# Editing a minibinder against an E2 ubiquitin-conjugating enzyme

The target was an E2 ubiquitin-conjugating enzyme from Euphyllophyta.

Target sequence: MTSSSTPRKGLSKIACNRLQKELVEWQVNPTAGFKHKVSDNLQRWVIEVNGASGTLYANDIYQLQVDFPEHYPMEAPQVIFLSPAPLHPHIYSNGHICLDILYDSWSPAMTVSSICISILSMLSSSTVKQRPADNDRYVKNCKNGRSPKETRWWFHDDKV

Starting binder sequence: MSEEFRRAFREARREFEERMEKLARLEVKFKNWVKNDPEAREEYSDEEVEEYWREAREDARRDYREDLREIREELREEERRQ

The two are predicted to dock like this:
Amino acid sequence: MTSSSTPRKGLSKIACNRLQKELVEWQVNPTAGFKHKVSDNLQRWVIEVNGASGTLYANDIYQLQVDFPEHYPMEAPQVIFLSPAPLHPHIYSNGHICLDILYDSWSPAMTVSSICISILSMLSSSTVKQRPADNDRYVKNCKNGRSPKETRWWFHDDKV
Amino acid sequence: MSEEFRRAFREARREFEERMEKLARLEVKFKNWVKNDPEAREEYSDEEVEEYWREAREDARRDYREDLREIREELREEERRQ
């Protein structure tokens, strides 16, 4: 009898079927500027992102890691940049991405492809390469075990 | 029973209740999406949706029962040492 670590929650049947459909769609109509690295782990995707020409990120190549929850697509996947993350006012040094569709504005109609396009659009629209103003505070809170969903960085509460 | 075990039982219950609340919110979000999106409506029958959420809740209950069983086994083992 084998002694193994506690099993992680796998993907639901709906999540598996949806991700298989998205893989097929990606093969039939590849999203320009992105390359999905082949893996046997359906629950984690790694995607190469090529910075668009004519932007601050032209000729840059970055990597996104996408981790799918058990009930995808009812919940947004966790999406982060692998090191080194782009310098951008909405991308933290730990790779976390401040983009509303990854959190409160997530819709089950969204796909990995639409997420990738939105992230590239966010990158392409920037006129500066710098970290968010609160980068050090945010990253410190994440080392204390907090996630982007657990922080209040997107709540504009002017009260104390 | 020690405070460590009392805390473990309370945490298992809290996690279960949070998971059940999350499933309820996701079910509402999913059903609204299917109702309002023609492609989703064709992809998911009412029967498949009801079975999915029934199974999700039963999985949560099963996991909770397993958590309780594990805590009780640890408690029983600790009591044998005393």

All structures and binding effects described here were computed, not measured.

## 1. Y52R/D63E

Y52R/D63E gave weaker predicted binding than the starting design, which remained the parent. In the binder's third helix, Tyr52 had hydrogen-bonded to target Ser12 and His71 and packed against both, as well as Ile14. Binder Asp63 had formed a salt bridge with target Lys9. The variant could not be placed confidently on the target. Since glutamate keeps aspartate's charge, losing the tyrosine was the likelier cause, although the edits were not separated.

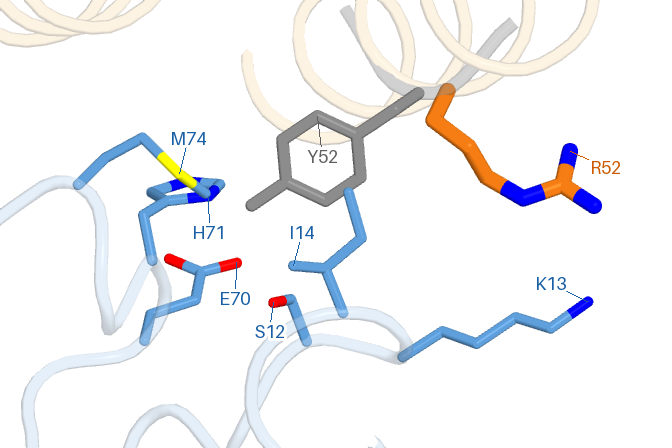
Y52R overlaid on the parent's pose, with the old side chain gray, the new one orange, and target residues including Ser12, Ile14 and His71 blue. These views use one predicted model apiece and draw its polar contacts as dashes; the description keeps to bonds found in a majority of the models.

## 2. K22R

With K22R, predicted affinity was essentially unchanged, and the parent was kept. Lys22, in the binder's first helix, had rested against target Glu75 and formed a salt bridge with it. Arginine preserved the bridge without the packing, suggesting that either positive side chain could serve.

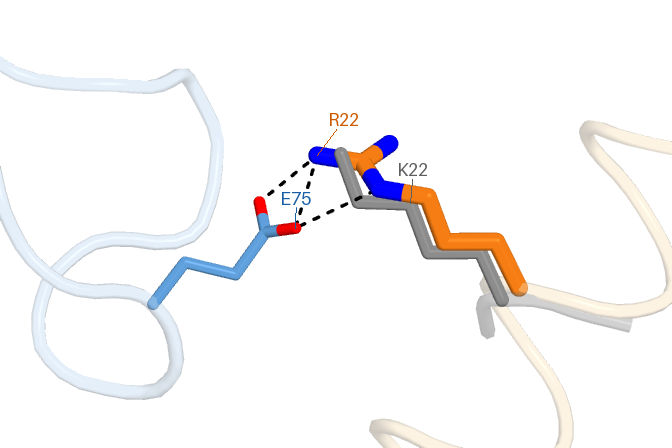
K22R beside target Glu75.

## 3. L26V/F30N

The L26V/F30N variant was a much poorer predicted binder and was discarded. From the first helix, binder Leu26 had covered target His71, Met74 and Glu75, while binder Phe30 lay against target Ile14 and Met74. No reliable binding arrangement emerged for the variant. A shorter valine and a polar asparagine probably covered this partly hydrophobic surface poorly, but their individual costs were unknown.

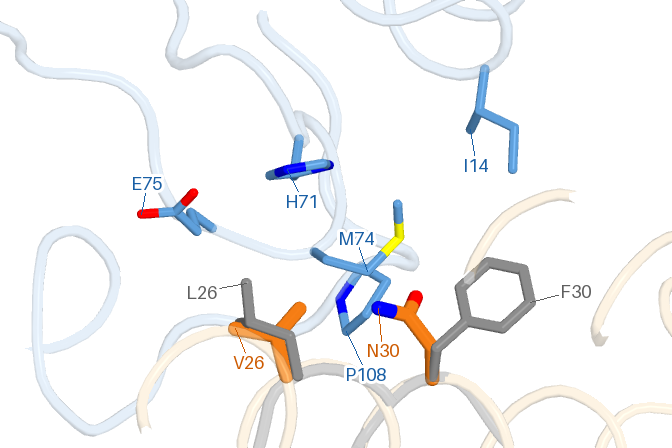
L26V/F30N overlaid on the parent's pose, with target Ile14, His71, Met74, Glu75 and Pro108.

## 4. F30V

Predicted affinity fell with F30V, so the parent stayed. The variant's position on the target was uncertain. Valine is hydrophobic, but it may have been too short to reach target Ile14 and Met74 as phenylalanine had. Its branching near the backbone also makes it less suited to a helix.

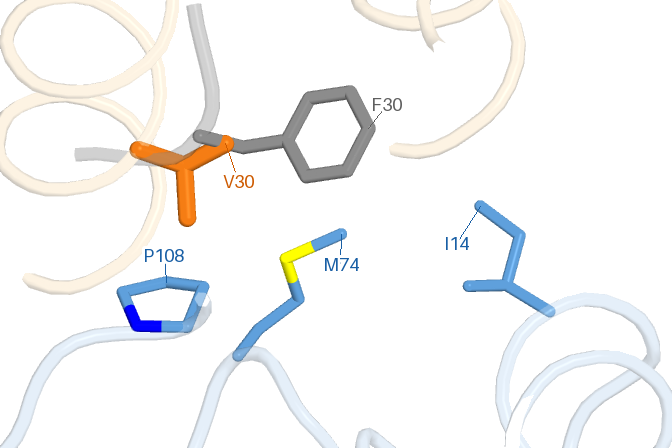
F30V with target Ile14, Met74 and Pro108.

## 5. D37Y/W53L

D37Y/W53L was inferior by the score and was dropped. Asp37, in a binder loop, had only grazed target Ala109, whereas Trp53 in the third helix had pressed against target Met74. The variant had no dependable modelled pose. Replacing a broad indole ring with leucine plausibly reduced that packing, though the new tyrosine could also have contributed.

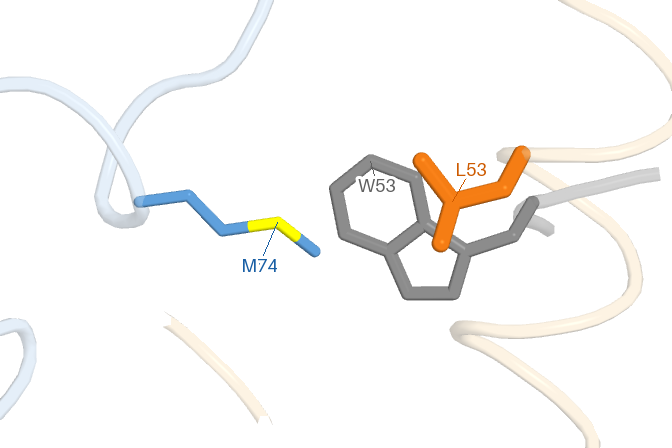
W53L beside target Met74.

## 6. A24P/A56S

Predicted binding was stronger with A24P/A56S, which became the parent. Position 24 in the binder's first helix made no lasting target contact before or after, and position 56 in the third helix merely brushed target His71 in both designs. Elsewhere, binder Glu15 gained a salt bridge with target Arg8. Proline can bend a helix and might have adjusted the binding face, but contacts at the edited sites did not explain the gain, and neither edit could be credited alone.

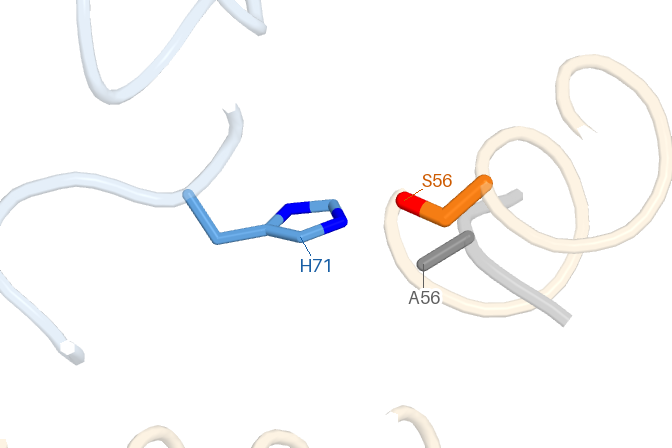
A56S beside target His71.

## 7. Y44R/E55Y

Y44R/E55Y produced a poorer predicted binder and was not retained. Binder Tyr44 had reached from a loop to pack against target Ile14, and Glu55 in the third helix had lightly touched target Lys13. Neither replacement maintained a target contact. The likeliest cost was exchanging an aromatic ring for a charged group beside the nonpolar isoleucine, although that edit was not tested alone.

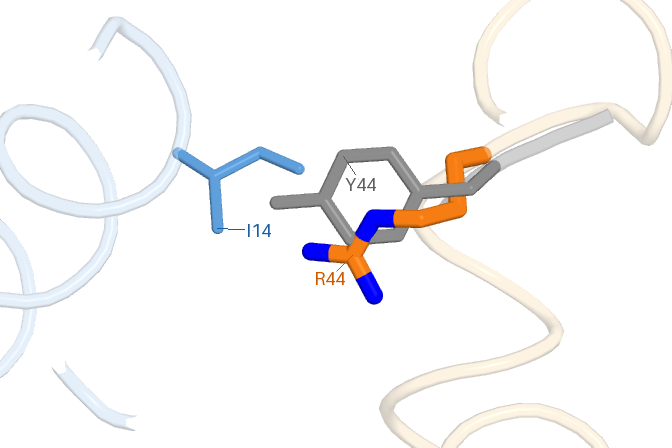
Y44R with target Ile14.

## 8. L23H/L26V

Predicted affinity fell sharply with L23H/L26V, leaving the parent in place. In the binder's first helix, Leu23 had packed against target His71, which the new histidine scarcely reached. Binder Val26 still met target His71, Met74 and Glu75, and binder Ser56 even gained a hydrogen bond to His71. Lost packing at position 23, a looser fit at 26, or both may have outweighed that bond.

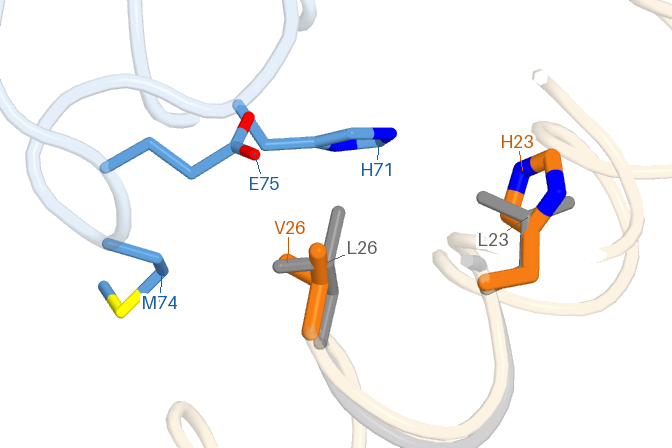
L23H/L26V with target His71, Met74 and Glu75.

## 9. Y44M/S56Y

Y44M/S56Y was far inferior by the score and was set aside. The parent had placed Tyr44 against target Ile14 and the small Ser56 just within reach of target His71. With no trustworthy pose for the variant, any explanation was tentative. A bulky tyrosine at 56 may have crowded the interface, or methionine may have substituted poorly for the ring at 44.

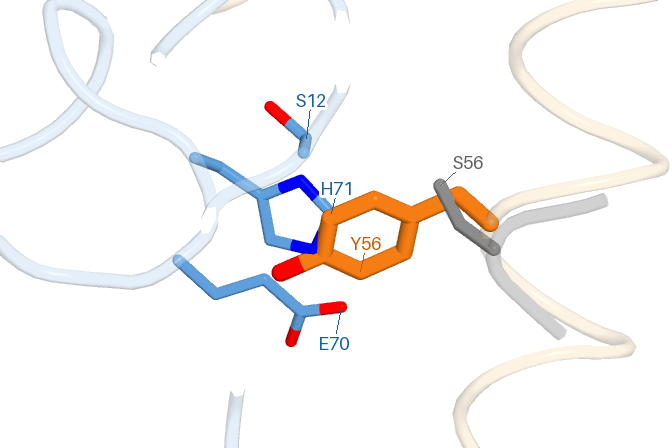
S56Y overlaid on the parent's pose, with target Ser12, Glu70 and His71.

## 10. M20R

M20R left predicted binding about the same and was not carried forward. Neither side chain at this first-helix position engaged the target consistently. The salt bridge between binder Glu15 and target Arg8 disappeared without evident cost, suggesting that it contributed little.

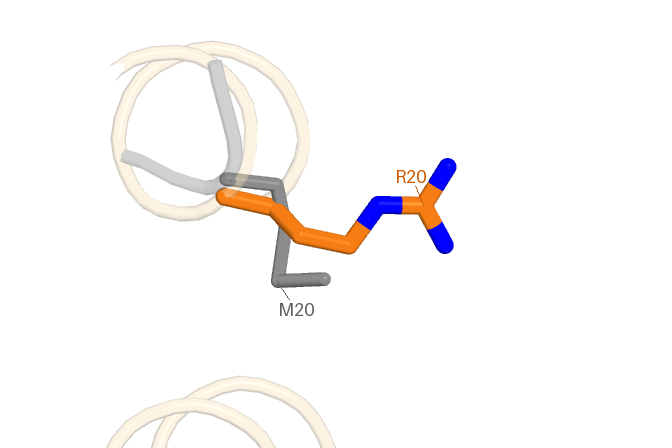
M20R, with no target residue near enough to show.

## 11. L26D/F30L

Predicted binding was much weaker with L26D/F30L, and the parent was retained. Binder Leu26 and Phe30 had together covered target Ile14, His71, Met74 and Glu75, but the variant's contacts could not be assigned with confidence. Aspartate would bring a negative charge beside the target's nonpolar Met74 and acidic Glu75, a plausible penalty. The effect of leucine at 30 remained unresolved.

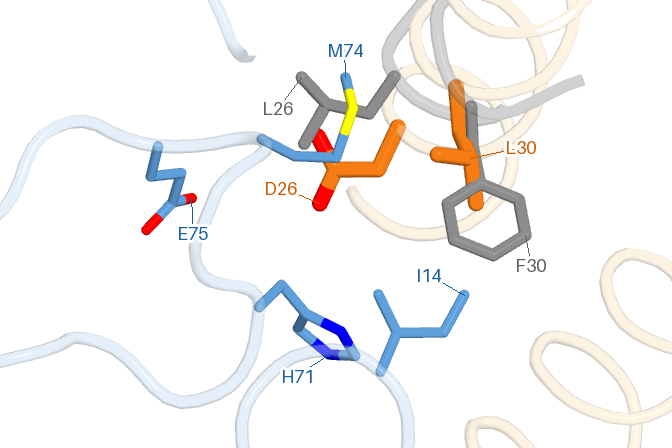
L26D/F30L with target Ile14, His71, Met74 and Glu75.

## 12. F30M

Predicted affinity rose sharply with F30M, and this variant became the parent. Binder Met30 packed against target Ile14 and Met74, just as phenylalanine had. The binder shifted, however: its Lys29 regained the packing against target Pro108 seen in the starting design, while its Glu15 lost the bridge to target Arg8. Methionine is longer than valine and more flexible than phenylalanine, so it may have reached the same hydrophobic pair while letting the helix settle more favorably.

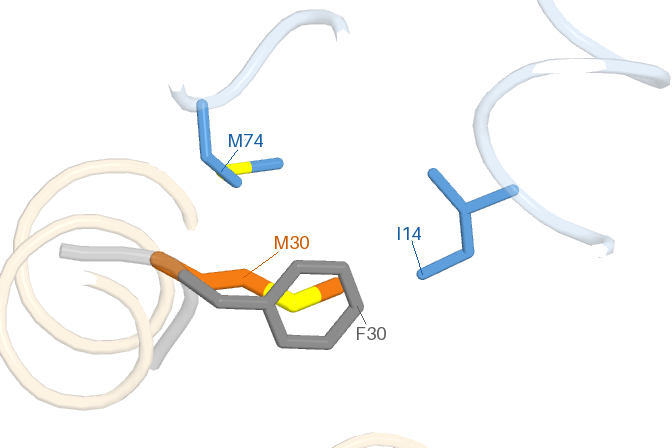
F30M with target Ile14 and Met74.

## 13. E74P

E74P was roughly level with the parent by the score and was not adopted. Neither glutamate nor proline at this position in the binder's third helix held a steady target contact. The pose moved, but any helix distortion apparently lay too far from the main contacts to matter.

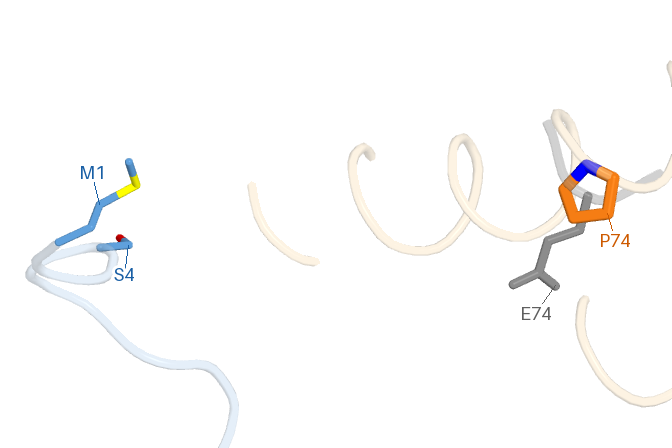
E74P with target Met1 and Ser4.

## 14. L26R

L26R made a far poorer predicted binder and was rejected. Arginine packed against target Glu75 and formed a salt bridge with it, but gave up leucine's contacts with target His71 and Met74. The pose changed, and binder Lys22 and Arg25 both lost their bridges to Glu75. The new charge pair thus seemed to displace existing ones while sacrificing hydrophobic packing.

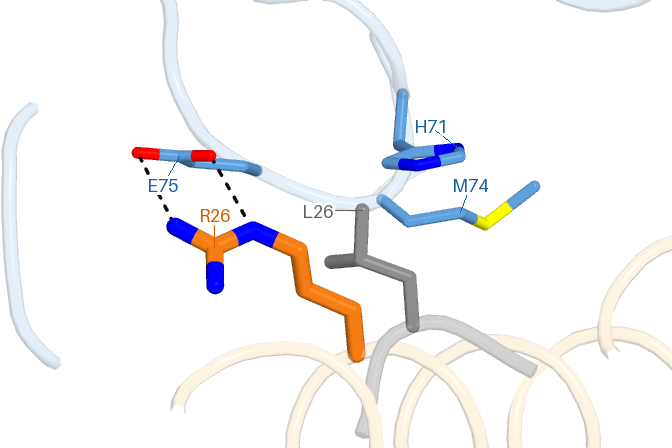
L26R with target His71, Met74 and Glu75.

## 15. E15K

Predicted affinity held about steady with E15K, so the parent stood. Glu15, in the binder's first helix, had only skimmed target Thr6 and Pro7. In the variant's shifted pose, lysine found no stable partner. Tolerance of a charge reversal suggested that this position was peripheral.

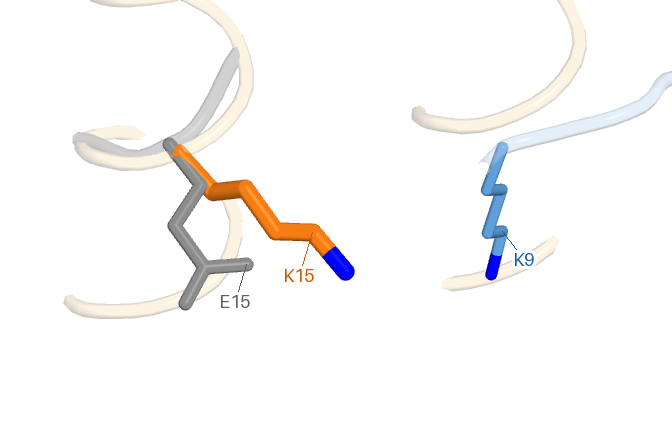
E15K with target Lys9, showing the parent overlaid on the variant's pose.

## The final design

The best design carried A24P/F30M/A56S and was a far better predicted binder than the starting design, with a confidently modelled interface.

Final sequence: MSEEFRRAFREARREFEERMEKLPRLEVKMKNWVKNDPEAREEYSDEEVEEYWRESREDARRDYREDLREIREELREEERRQ

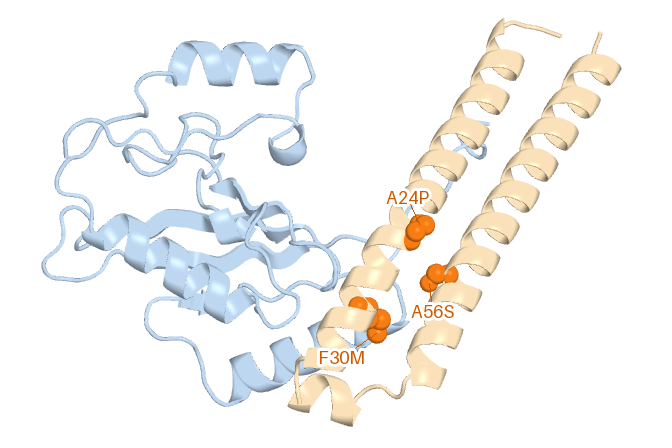
The final complex, with the target pale blue, the binder pale orange, and the side chains changed by A24P/F30M/A56S as orange spheres.

## What the target wants from a binder

The predictions favored close packing over target Ile14, His71 and Met74. At binder position 26 they favored leucine, since every variant replacing it fared much worse, although only arginine was tested alone. At position 30 they favored a long, flexible hydrophobic side chain, with methionine ahead of phenylalanine and valine behind it.

Around this center, the modelled interface used binder Leu23 and a set of aromatic residues: Trp33 on target Met74 and Pro108, Tyr44 on target Ile14, Trp53 on target His71 and Met74, and Tyr52 hydrogen-bonding to target Ser12 and His71. Their individual contributions were not isolated. Complementary charges completed the site, pairing binder Arg19 with target Glu70, binder Lys22 and Arg25 with target Glu75, and binder Glu43 with target Lys21. Binder Pro24 and Ser56 were favored together, for unclear reasons.

The predictions argued against short or polar replacements in the central packing and, less certainly, against removing the aromatic rings at 44, 52 and 53 or adding bulk at 56. They favored keeping position 26 uncharged, even when a salt bridge was within reach.